Designing a nanobody against a bacterial DUF2190 family protein

The target, a DUF2190 family protein: MANVPWQGKIIKANDDGTIYMKPGSAGGVESGMEFAVYSEGEDLIDPDTGLSLGSEEKKIGKIKVVQDIGDGKACKAIVISGSGFETGNLVRVK

The starting nanobody, numbered sequentially along its chain: QVQLQESGGGLVQAGGSLRLSCAASGYTDFIRVMGWYRQAPGKEREFVAAITRSGSALYADSVKGRFTISRDNAKNTVYLQMNSLKPEDTAVYYCAATVHLYEPKVYWGQGTQVTVSS

Every structure and outcome here is a prediction, and nothing is measured.

1. The variant has phenylalanine in place of Tyr27, a CDR1 residue resting against target Val4. Its predicted interface is far worse than that of the starting design, which remains the incumbent. No reliable pose emerges. Only a hydroxyl is removed, and the Val4 contact doesn't explain so large a loss.

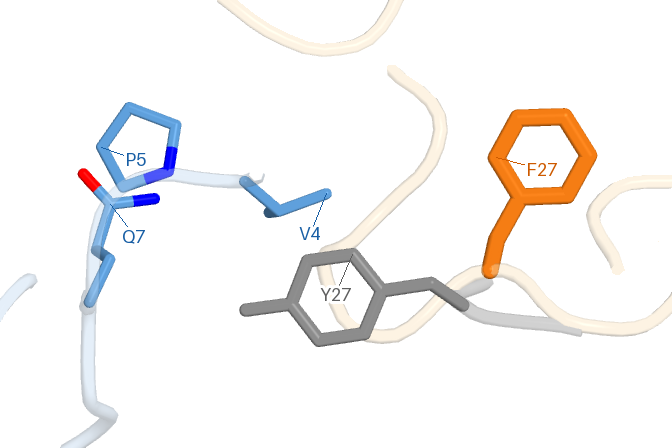
Phenylalanine in place of Tyr27, laid onto the earlier pose near target Val4, Pro5 and Gln7, with the old side chain gray, the new orange and the target blue. In every panel, a dashed line is a polar contact in that particular model; the text goes by what most predictions agree on, which may be fewer bonds.

2. Glutamine goes in place of Lys105, a CDR3 residue with no lasting target contact. Predicted binding stays about level, so the incumbent stands. Glutamine finds no partner either, which suggests this charge matters little.

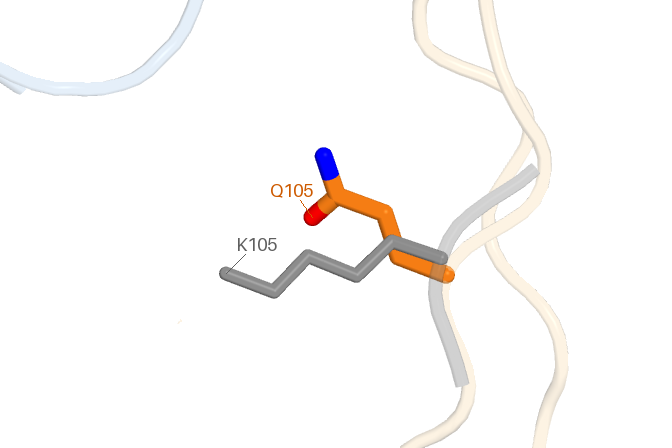
Glutamine in place of Lys105, with no target residue near enough to draw.

3. This variant puts isoleucine in place of Val33, which lies against target Asp43, Ile45 and Ser52, and arginine in place of His100, which has a backbone hydrogen bond to target Gln7. The modelled association weakens sharply, and both swaps are dropped. The pose becomes uncertain. Either larger side chain might crowd the interface.

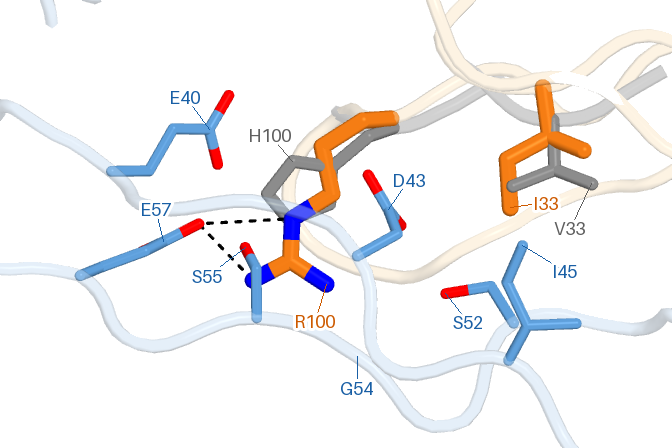
Arginine in place of His100 and isoleucine in place of Val33, near target Glu40, Asp43, Ile45, Ser52 and Glu57.

4. The same positions get asparagine in place of Val33 and tyrosine in place of His100. The nanobody is expected to bind worse than the incumbent, which stays. Again there is no dependable pose. Asparagine may suit target Ile45 poorly, or tyrosine may be too bulky.

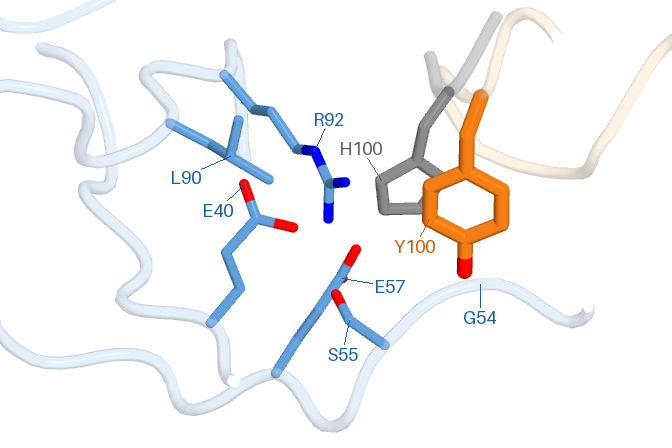
Tyrosine in place of His100, near target Glu40, Ser55, Glu57, Leu90 and Arg92.

5. Valine in place of Leu58, which touches target Pro47 from CDR2, comes with glutamine in place of the contact-free Lys105. The predicted interface is about as good as the incumbent's, and neither swap is kept. Val58 reaches target Ile45 and Pro47, so a shorter hydrophobic side chain seems adequate.

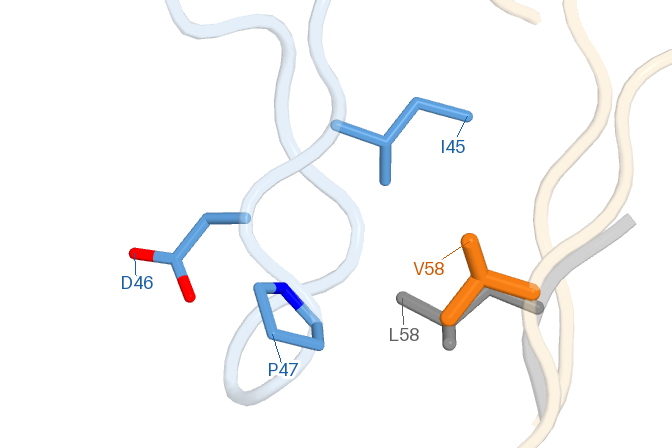
Valine in place of Leu58, beside target Ile45, Asp46 and Pro47.

6. Methionine goes in place of Thr98, which meets target Ser52 from CDR3, again with glutamine in place of Lys105. Predicted binding rises, and this becomes the incumbent. Met98 covers target Leu51 as well as Ser52, while binder His100 now hydrogen-bonds to Ser52 and lies against target Leu53. Gln105 still has no steady contact and was neutral alone, so methionine probably supplies the gain, its long nonpolar chain suiting the leucine.

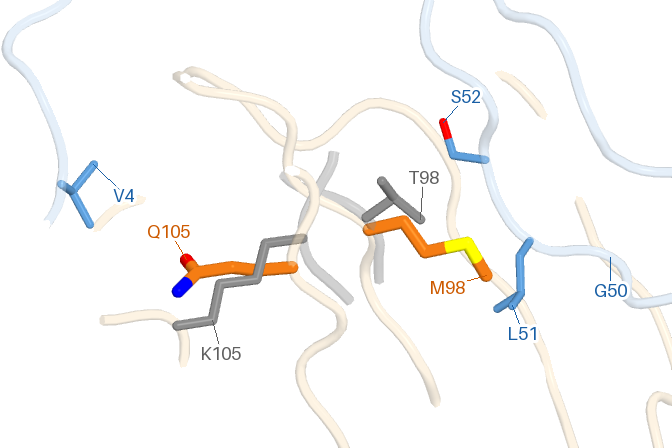
Methionine in place of Thr98 and glutamine in place of Lys105, with target Val4, Gly50, Leu51 and Ser52.

7. The swaps are histidine in place of Phe30, which rests on target Gln7, Gly8, Lys9 and Leu90, and asparagine in place of Arg53, which forms salt bridges from CDR2 to target Glu40 and Asp43. The computed association is much weaker, and both are discarded. No convincing pose is found. A more polar ring and a lost positive charge are each plausible causes.

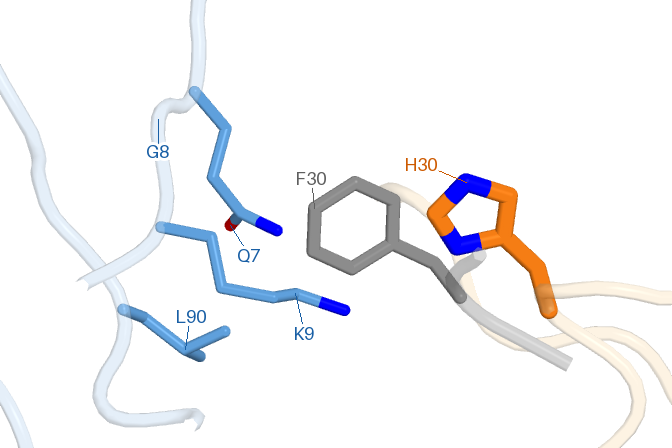
Histidine in place of Phe30, near target Gln7, Gly8, Lys9 and Leu90.

8. Here we have tyrosine in place of Ala50, which grazes target Ile45 and Gly50 from CDR2, and phenylalanine in place of Tyr102, which sits against target Pro5 from CDR3. The nanobody is predicted to bind far worse, so the incumbent holds. It has no well-defined pose. There may be no room for a ring at position 50, though the missing hydroxyl at 102 could also matter.

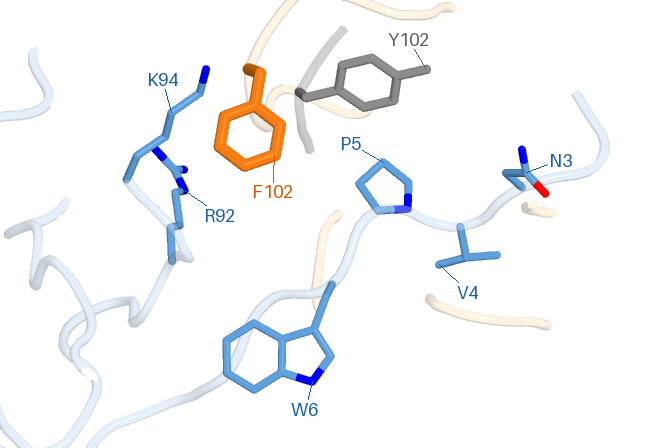
Phenylalanine in place of Tyr102, near target Asn3, Val4, Pro5, Trp6 and Arg92.

9. Tyrosine in place of Ala50 is now paired with tyrosine in place of Met98, which covers target Leu51 and Ser52. The modelled interface is far worse than the incumbent's, and neither swap survives. The pose is again unreliable. Both variants with Tyr50 fare badly, hinting at crowding, but it is never tested alone.

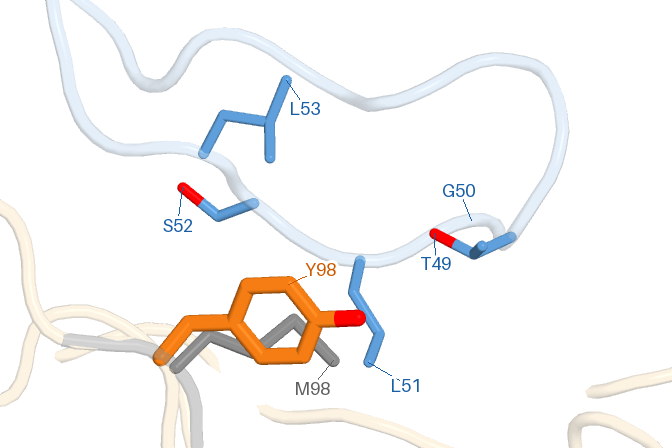
Tyrosine in place of Met98, along the target loop from Thr49 to Leu53.

10. The only swap is tyrosine in place of His100, which now hydrogen-bonds to target Ser52 and lies along Leu53 and Gly54. Predicted binding falls steeply, so histidine stays. No trustworthy pose remains, and this time one swap is responsible. Histidine's compact ring probably fits this loop and its hydrogen bonds in a way that longer side chains cannot, which would also fit variants 3 and 4.

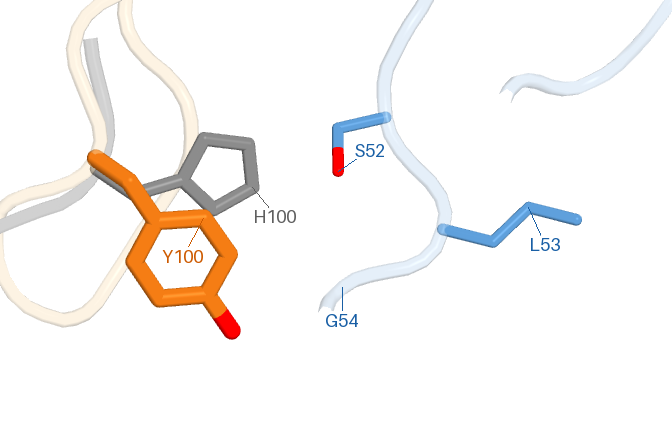
Tyrosine in place of His100, beside target Ser52, Leu53 and Gly54.

11. Glycine goes in place of Thr52, which contacts target Asp43 and Ile45 from CDR2, and leucine in place of Pro104, a CDR3 residue without a steady partner. The predicted association strengthens, giving a new incumbent with both swaps. Gly52 only brushes its old neighbours, while Leu104 meets target Leu51 and binder Leu58 gains target Ile45. Extra hydrophobic contact or a freer loop could explain it, but the swaps can't be credited separately.

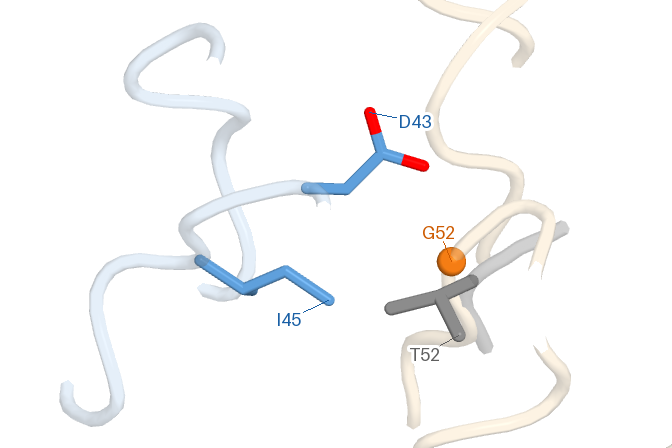
Glycine in place of Thr52, next to target Asp43 and Ile45.

12. This variant has glycine in place of Leu101, a CDR3 residue lying against target Val4 and Pro5. The nanobody is expected to bind better, and it takes over as incumbent. Gly101 makes little contact itself, but binder Tyr102 gains a backbone-to-backbone hydrogen bond with target Asn3, binder Val99 reaches target Val4, and binder Tyr27 hydrogen-bonds to target Gln7. Removing the side chain likely lets the loop settle against the target's N-terminus.

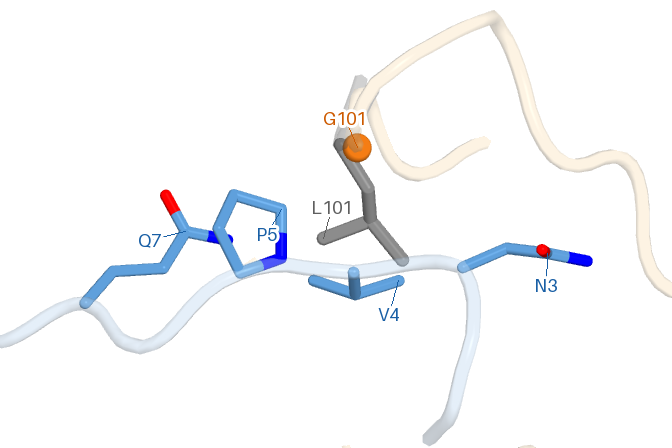
Glycine in place of Leu101, near target Asn3, Val4, Pro5 and Gln7.

13. Proline goes in place of Gly52, which skims target Asp43 and Ile45, and methionine in place of Tyr102, which holds target Asn3 and Pro5. The predicted interface is worse than the incumbent's, and both are dropped. Pro52 makes fuller contact with Asp43 and Ile45, but Met102 hardly reaches Pro5 and loses the Asn3 hydrogen bond. The missing ring may be the cost, though proline also stiffens CDR2.

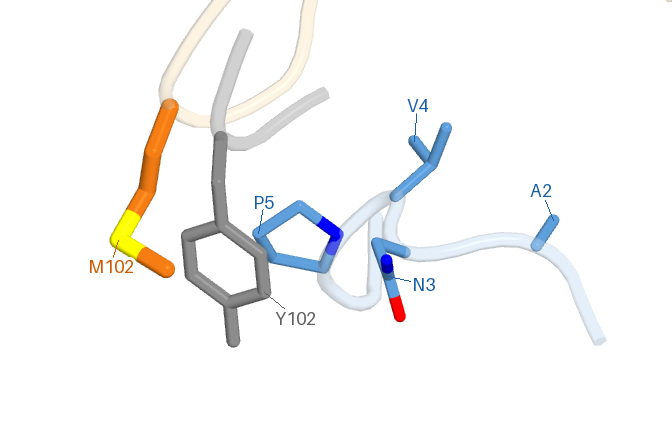
Methionine in place of Tyr102, beside target Ala2, Asn3, Val4 and Pro5.

14. The variant carries phenylalanine in place of Asp29, which has a salt bridge to target Lys22 and a backbone hydrogen bond to Lys9, and glycine in place of Val33, which contacts target Asp43, Ile45 and Ser52. Computed binding drops sharply, leaving the incumbent in place. The pose is unresolved. One swap removes a charge pair and the other probably leaves a hollow, so either could be responsible.

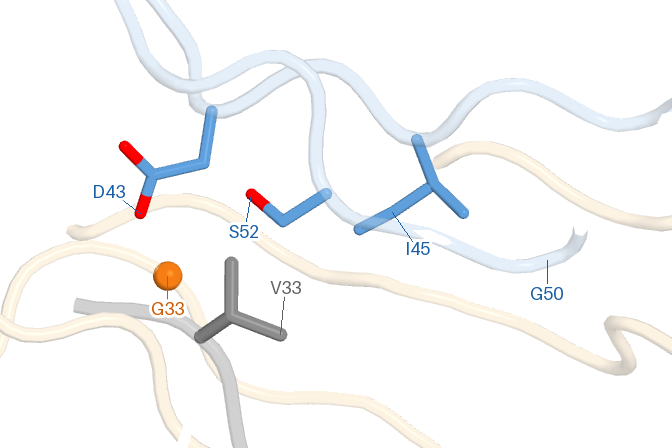
Glycine in place of Val33, near target Asp43, Ile45, Gly50 and Ser52.

15. Glutamine in place of Tyr102, the partner of target Asn3 and Pro5, comes with leucine in place of Val106, which just brushes target Leu51 from CDR3. The modelled association weakens, and neither is kept. Leu106 meets Leu51 more fully, but Gln102 loses the backbone hydrogen bond and most of its contact. As in variant 13, the Tyr27 bond to target Gln7 goes too, suggesting that Tyr102 steadies this region.

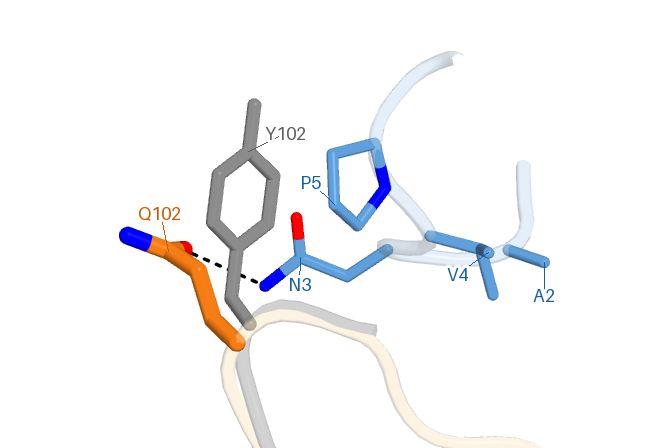
Glutamine in place of Tyr102, beside target Ala2, Asn3, Val4 and Pro5.

16. Valine goes in place of Leu58 on its own, where the leucine now touches target Ile45 and Pro47. The nanobody is predicted to bind much like the incumbent, so leucine stays. Valine keeps both contacts, in line with variant 5.

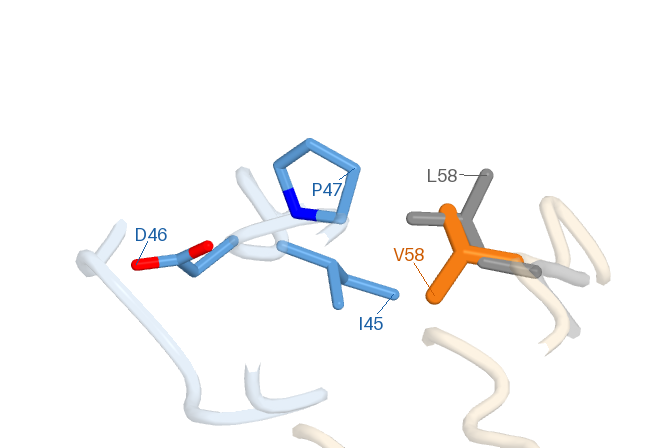
Valine in place of Leu58, near target Ile45, Asp46 and Pro47.

The best design overall is variant 12, carrying Gly52, Met98, Gly101, Leu104 and Gln105. It has a confidently modelled interface and is predicted to bind far better than the start.

Its sequence: QVQLQESGGGLVQAGGSLRLSCAASGYTDFIRVMGWYRQAPGKEREFVAAIGRSGSALYADSVKGRFTISRDNAKNTVYLQMNSLKPEDTAVYYCAAMVHGYELQVYWGQGTQVTVSS

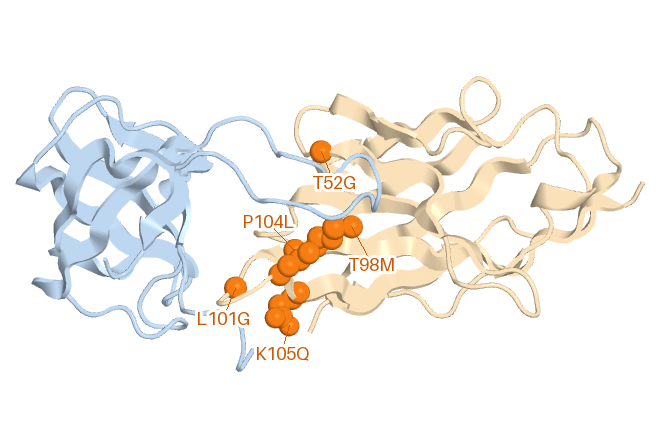
The whole final complex, with the target pale blue, the binder pale orange and the side chains that differ from the start as orange spheres.

So what does this target want? Along its loop from Asp43 to Gly54, the predictions favor moderately sized nonpolar side chains on the binder: Met98 and Leu104 against target Leu51, Val33 against Ile45, and leucine or valine at 58 against Ile45 and Pro47. Binder His100 supplies the hydrogen bonding to target Ser52 and Gly54. Near the target's N-terminus, they favor tyrosines at binder positions 27 and 102, Phe30 over target Gln7 to Lys9 and Leu90, and glycine at 101 to let CDR3 come close. The best model also pairs opposite charges: binder Arg32 with target Glu40 and Glu57, binder Arg53 with target Glu40 and Asp43, and binder Asp29 with target Lys22.

The clearest predicted things to avoid in the binder are phenylalanine at 27 and tyrosine at 100, each costly alone. Bulk at 50, tyrosine at 98, proline at 52 and replacements at 29, 30, 33, 53 or 102 also look unfavorable, though that evidence comes only from paired swaps.